# A helical minibinder for a YceI-like protein

The binder covers a patch of loops, strand residues and a short helical stretch on a lipid/polyisoprenoid-binding YceI-like domain-containing protein from Amycolatopsis. Exposed hydrophobic side chains lie beside polar and charged ones, and helices 2 and 3 of the 71-residue binder span both kinds of surface. Nothing here was tested at the bench: all structures and binding effects come from a model.

Target sequence: MTTVELPAPGTYRIDPASSVVGLAGRHLFGLAPVRGRFSIRAGTIQVADPITDSLAEASIDVASFDTGNSQRDNEVRSPRYLDAGRFPLIEFISGRIAVDNGAWKLTGELTVRETTREVALDIETAARAGDGFTVRARTKVNRTDFGVTTMRGLGGSVFELTLDVTATAAHPG

Starting binder, the first lead: GVDEIIEDYAEKVKELIENKDNYTDDELLEKFRKITAVVYLLFKNAGNKEGVDKFISAFYIELRKVLEAMD

This is the structural model for those sequences.
């Protein structure tokens, strides 16, 4: 179920107030599902023609992590996990956009703590909205690829991220 | 009720930590996993959402103690 309406070429700024990174995975030694979210601190999307020349970058505010349980959220921010005190941002920089049989894929580099890994985002929807646009994308991230290892049994290593991004045109006034 | 079960959980974890010298780190974590699974499934299978929420908080408090004991 993929619907992509291309935005006009130009530079767009991600709106933190209307954007969110959702997270789904498992915790409690794999016994329980967990859902959480991060806020996006800032980001820029340069939409090109052809679209495959487009670039995106975003920084995610690690301290914003929220699952609705303060004890869990404190542990995840701690040095054993995301270490928000030393690494306050998770950063994404895109490399390539590809379209294959109507499936849109954005690959780029994700940096968590001290480790950078390539990730592929599946673009589910994109729609024009005013002088901007919205995008929903999904990816799976294995936290052990970034050195965020669970003591055996704290939950699954793979988390699904759902990015709901609103971006507005960035033009000089 | 819920608070009594969670207090029993915390006591079992305390006893586990007090006996940590009898176990490797992996054995300690496996025993902690078993204690955790029993309580989680008790609340989950009873449909006790409040119990699950309170237990999740207790789990992360106790997890930190277990990890610190393994230092």
């Amino acid at each position: 179920m993929t619907t992509v309406e291309l935005p006009a070429p130009g530079t767009y700024r991600i709106d933190p107030a209307s954007s969110v990174v959702g997270l789904a995975g498992r915790h409690l030694f794999g016994l329980a599902p967990v859902r959480g979210r991060f806020s996006i601190r800032a980001g820029t999307i340069q939409v090109a023609d052809p679209i495959t020349d487009s670039l995106a970058e975003a920084s995610i505010d690690v301290a914003s992590f929220d699952t609705g349980n303060s004890q869990r959220d404190n542990e995840v921010r701690s040095p054993r996990y995301l270490d928000a005190g030393r690494f306050p941002l998770i950063e994404f920089i895109s490399g390539r956009i590809a379209v294959d049989n109507g499936a849109w894929k954005l690959t780029g580099e994700l940096t968590v703590r001290e480790t950078t890994r390539e990730v592929a985002l599946d673009i589910e929807t994109a729609a024009r909205a005013g002088d901007g646009f919205t995008v929903r994308a999904r990816t799976k991230v294995n936290r052990t690829d970034f050195g965020v290892t669970t003591m055996r049994g704290l939950g699954g290593s793979v988390f699904e991220l759902t990015l709901d991004v609103t971006a507005t045109a960035a033009h000089p006034g | 009720g819920v608070d009594e079960i969670i207090e029993d959980y915390a006591e079992k974890v305390k006893e586990l930590i007090e006996n940590k010298d009898n176990y490797t780190d992996d054995e300690l974590l496996e025993k902690f996993r078993k204690i955790t699974a029993v309580v989680y499934l008790l609340f989950k299978n009873a449909g006790n959402k409040e119990g699950v929420d309170k237990f999740i908080s207790a789990f992360y408090i106790e997890l930190r103690k277990v990890l610190e004991a393994m230092d």

## Helix 3 and the target helix

Design 1 changes binder Arg33 to Val, Tyr60 to Glu and Ile61 to Phe, and predicted binding is much weaker. In the lead, Arg33 rests against target Phe29 and Ile61 against target Gln71, while Tyr60 hydrogen-bonds to target His27 and covers Gln71, Arg72 and Glu75. The variant cannot be placed reliably, but trading a ring for a negative charge near Glu75 is a plausible liability.

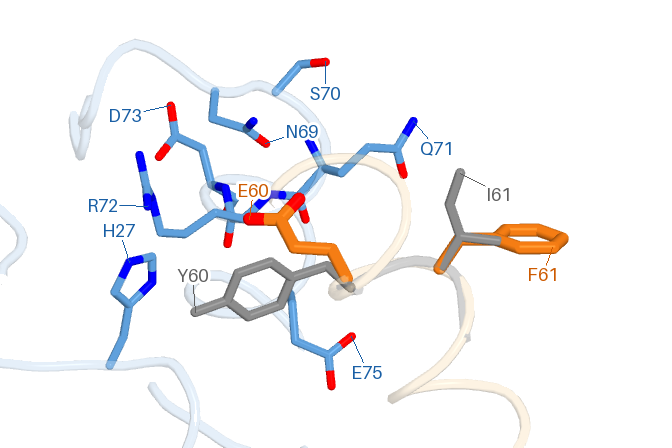
Tyr60 to Glu and Ile61 to Phe, overlaid on the earlier pose near target His27, Gln71 and Glu75, with old side chains gray, new ones orange and target residues blue. Throughout, dashed lines are the polar contacts of just the one model drawn; only those that persist from model to model count as bonds in the text.

Design 2, with Asp8 to Arg and Tyr60 to Trp, is predicted to stabilize the complex and becomes the current lead. Trp60 gives up the His27 hydrogen bond but keeps the other partners and reaches target Tyr81, while binder Arg64 settles against Glu75. Position 8 makes no lasting target contact, so the broader ring is the likelier cause.

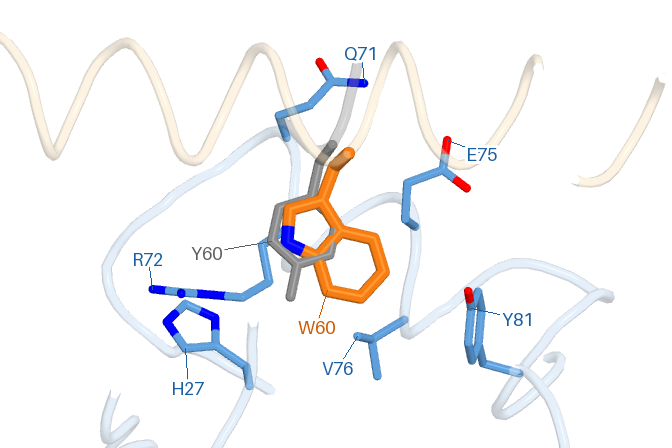
Tyr60 to Trp beside target Gln71, Arg72, Glu75 and Tyr81.

Design 3 combines Thr36 to Met, Leu67 to Asp and Glu68 to Lys. Predicted binding is far weaker, and no dependable pose emerges. Thr36 normally meets target Phe29, Leu67 lies against target Arg80 and Thr150, and Glu68 grazes Arg80. Crowding, lost nonpolar contact or charge repulsion could each contribute.

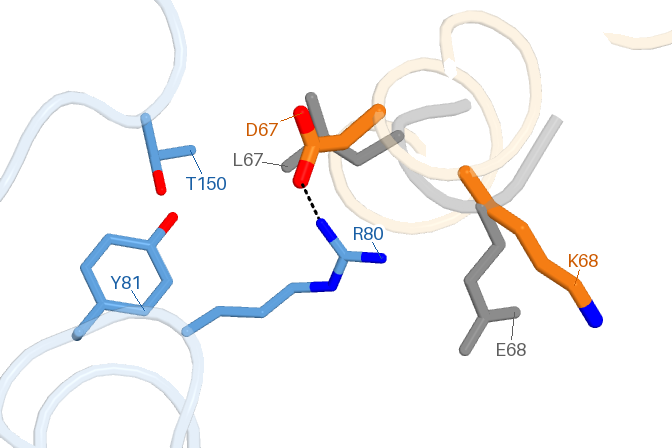
Leu67 to Asp and Glu68 to Lys near target Arg80, Tyr81 and Thr150.

With Arg8 to Glu, Thr36 to Ser and Trp60 to Tyr, design 4 has weaker predicted binding. Tyr60 recovers the His27 hydrogen bond but loses Tyr81, and Arg64 no longer nestles against Glu75. Ser36, lacking threonine's methyl group, only brushes Phe29. The hydrogen bond apparently cannot offset these losses.

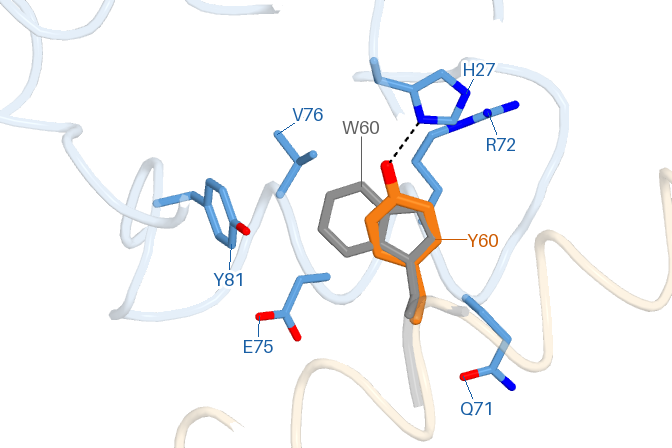
Trp60 to Tyr among target His27, Arg72, Glu75 and Tyr81.

## The flanks of helix 3

Design 5 changes Phe59 to Ala, Ile61 to Leu and the binder's terminal Asp71 to Pro, and is predicted to destabilize the complex greatly. Leu61 still meets target Gln71, but Ala59 touches target Leu154 instead of Leu28 and Phe29. Pro71 cannot keep aspartate's salt bridge to Arg80, and Leu67 loses its partners. New contacts from binder Trp60 and Leu63 suggest a shifted fit.

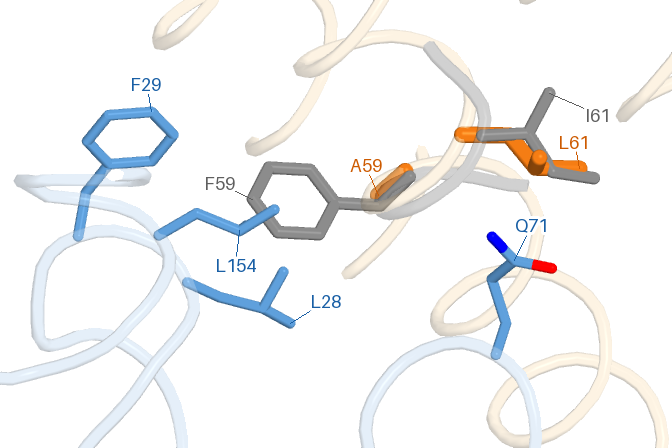
Phe59 to Ala and Ile61 to Leu with target Leu28, Phe29, Gln71 and Leu154.

In design 6, Arg33 to Leu, Ile56 to Val and Leu67 to Met make predicted binding much weaker. Met67 keeps leucine's partners, and Leu33 adds target Met151, Gly153 and Leu154. However, the shorter Val56 leaves His27, and binder Phe32 and Phe59 both lose target Phe29. Helix 2 gains other contacts, seemingly at the expense of this aromatic cluster.

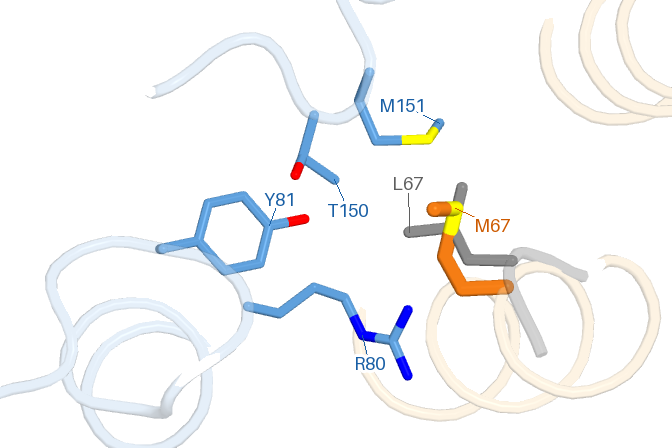
Leu67 to Met beside target Arg80, Thr150 and Met151.

Design 7 changes Tyr23 to Phe and Ser57 to Thr; predicted binding is stronger, and both substitutions join the current lead. Thr57 keeps the hydrogen bond to target Asn69 and also leans on Gln71, perhaps helped by its methyl group. Position 23 lies in a loop without persistent target contact, so any contribution is probably indirect.

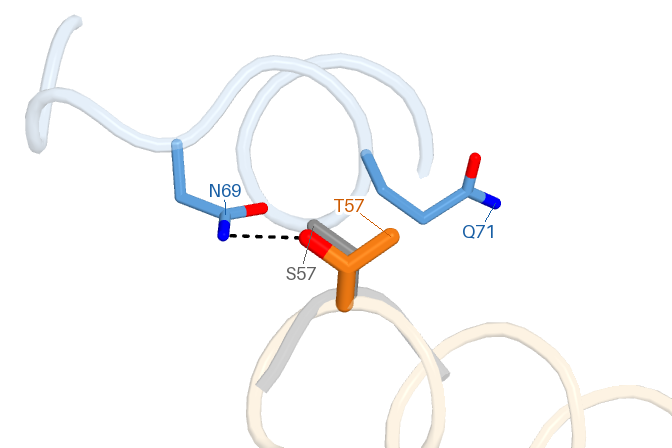
Ser57 to Thr with target Asn69 and Gln71.

Design 8, carrying Asp26 to Tyr and Arg64 to Tyr, is predicted to destabilize the complex severely. Its placement is uncertain. Asp26 only skims target Arg152, whereas Arg64 forms a salt bridge with Glu75 that neutral tyrosine cannot supply, making it the stronger suspect.

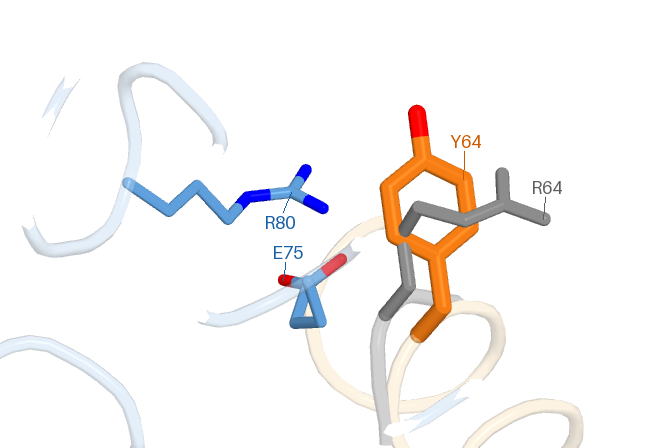
Arg64 to Tyr near target Glu75 and Arg80.

Design 9 makes Phe59 to Ile, Arg64 to His and Asp71 to Ser. Predicted binding is much weaker, with no trustworthy pose. The substitutions remove the ring facing Leu28 and Phe29 and the charged partners of Glu75 and Arg80, so their separate costs are unknown.

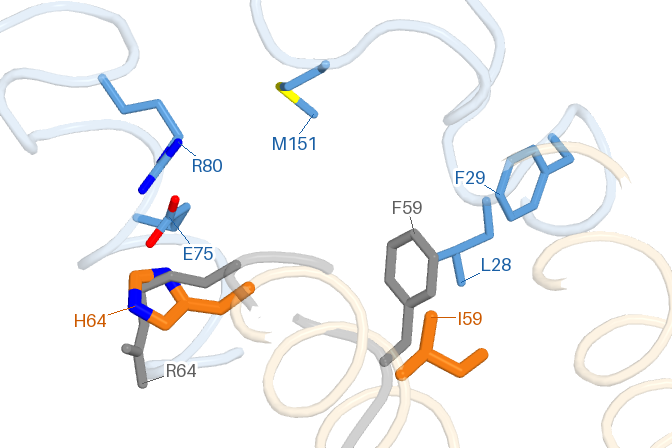
Phe59 to Ile and Arg64 to His near target Leu28, Phe29, Glu75 and Arg80.

For design 10, binder Leu29 to Ile and Trp60 to Glu, predicted binding is far weaker and the pose unresolved. Leu29 sits only loosely against target Phe29, Met151 and Leu154. The likelier problem is Glu60, which cannot cover Arg72, Glu75 and Tyr81 as tryptophan does and may repel Glu75.

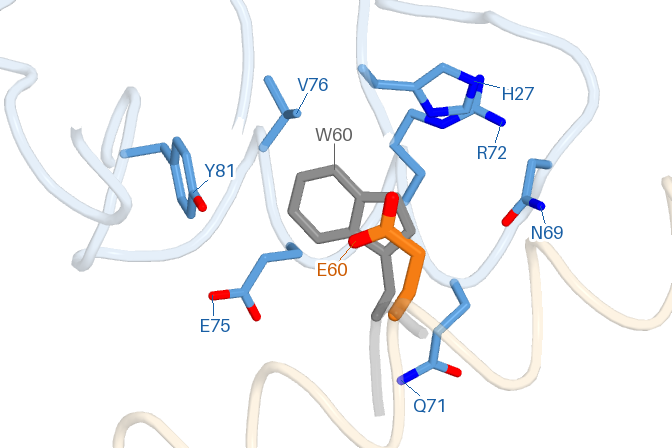
Trp60 to Glu among target Arg72, Glu75 and Tyr81.

Design 11 brings together Thr57 to Ser, Trp60 to Tyr and Leu67 to Ser, and is predicted to destabilize the complex. Ser57 retains both Asn69 and Gln71, so that contact does not require threonine. Tyr60 again trades Tyr81 for His27, and Ser67 keeps Arg80 but loses Thr150. These losses may outweigh new contacts from Phe32 and Phe59 to target Met151 and Leu154, respectively.

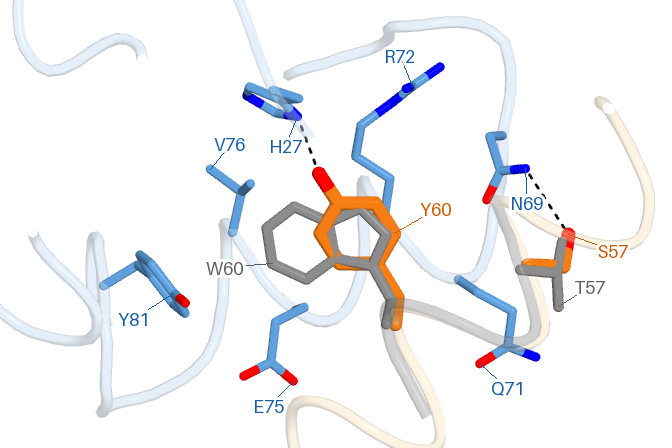
Trp60 to Tyr and Thr57 to Ser with target His27, Asn69, Gln71 and Tyr81.

Design 12 pairs Ile56 to Leu with Leu67 to Met, and predicted binding is much weaker. Leu56 keeps His27 and adds target Leu28, while Met67 keeps Thr150 but exchanges Arg80 for Met151. These modest shifts do not explain so large an effect.

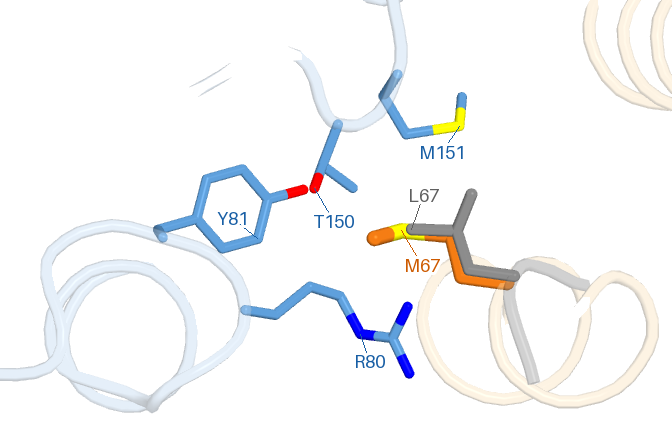
Leu67 to Met near target Arg80, Thr150 and Met151.

## Helix 2 and the interface rim

Design 13 changes binder Leu29 to Lys and Glu68 to Leu, giving weaker predicted binding. Lys29 meets Leu154 but no longer brushes target Phe29 or Met151, and its charge may suit this oily patch poorly. Leu68 still grazes Arg80, without glutamate's complementary charge.

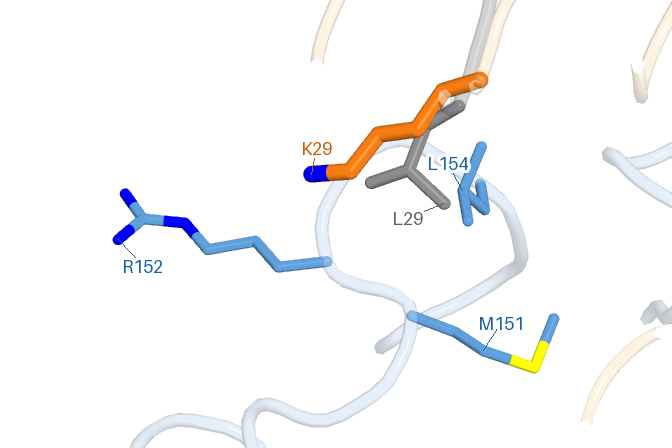
Leu29 to Lys beside target Met151, Arg152 and Leu154.

Phe32 to Tyr, Ala37 to Lys and Asp71 to Tyr make up design 14, which is predicted to destabilize the complex. Tyr32 stays against target Phe29, and Lys37 contacts target Leu31 more fully than alanine does. The clearest loss is the Arg80 salt bridge, since Tyr71 finds no lasting partner.

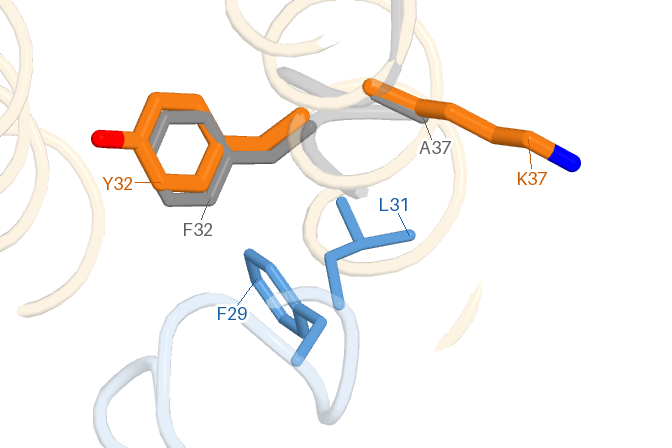
Phe32 to Tyr and Ala37 to Lys with target Phe29 and Leu31.

Design 15 changes binder Leu29 to Met, Ala37 to Glu and Val38 to Glu. Predicted binding is stronger, and it becomes the current lead. Flexible, nonpolar Met29 fits against target Phe29, Met151 and Leu154, which leucine only skims. Glu37 rests on Leu31, presumably through its methylene groups, while position 38 remains out of steady contact. Closer packing may explain the gain, though no substitution is isolated.

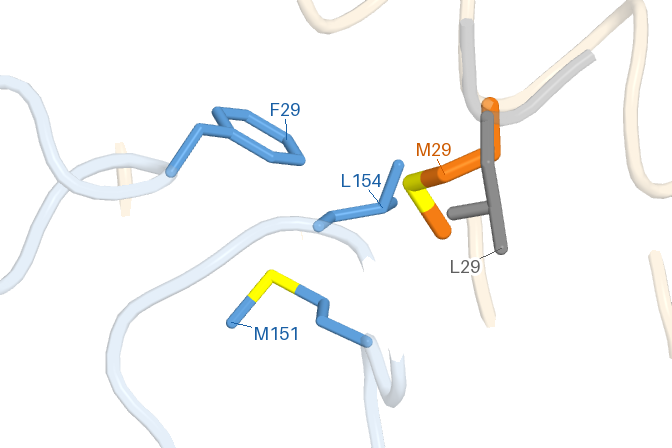
Leu29 to Met among target Phe29, Met151 and Leu154.

Design 16, with Gly51 to Ala and Glu68 to Asp, is predicted to destabilize the complex greatly, and its pose is unreliable. In the lead, Gly51 has no lasting target contact and Glu68 only grazes Arg80, so the contacts leave this result unexplained.

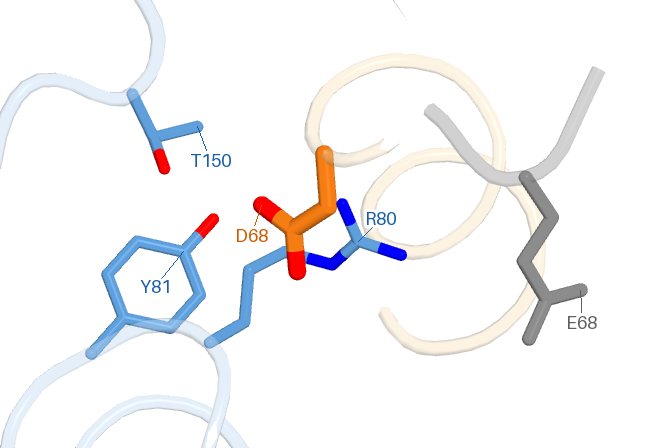
Glu68 to Asp, overlaid on the earlier pose near target Arg80, Tyr81 and Thr150.

## The whole interface

Design 15 is the best overall, with a confidently modelled interface and much stronger predicted binding than the start. It carries Arg8, Phe23, Met29, Glu37, Glu38, Thr57 and Trp60.

Final binder: GVDEIIERYAEKVKELIENKDNFTDDELMEKFRKITEEVYLLFKNAGNKEGVDKFITAFWIELRKVLEAMD

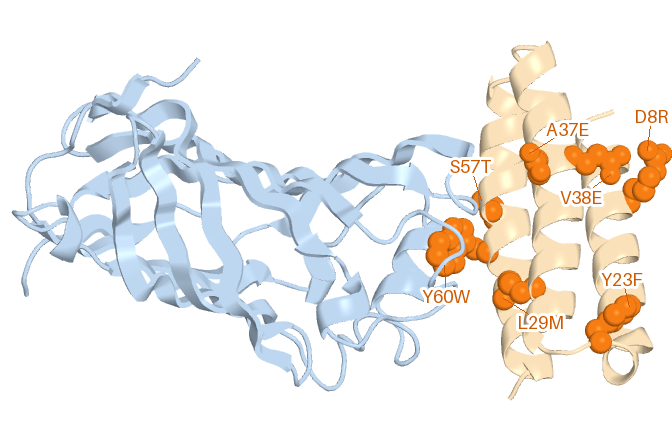
The final complex, with the target pale blue, the binder pale orange and side chains that differ from the start as orange spheres.

Over the target's hydrophobic patch, the predictions favor methionine at binder position 29 and phenylalanine at 32 and 59, surrounding target Phe29 together with Arg33 and Thr36. Binder Tyr40 covers Leu28, Leu31 and Ala32, with Glu37 alongside.

On the polar side, they favor a broad tryptophan ring at 60, reaching Tyr81, and threonine at 57, hydrogen-bonding to Asn69. Binder Arg64 and Asp71 supply opposite charges for target Glu75 and Arg80, while leucine at 67 fits against Arg80 and Thr150.

Because substitutions always come in groups, the cautions are inferences. The predictions disfavor glutamate at 60, lysine at 29, removing the ring at 59, breaking either salt bridge, and replacing Ile56 or Leu67, even with similar hydrophobic residues.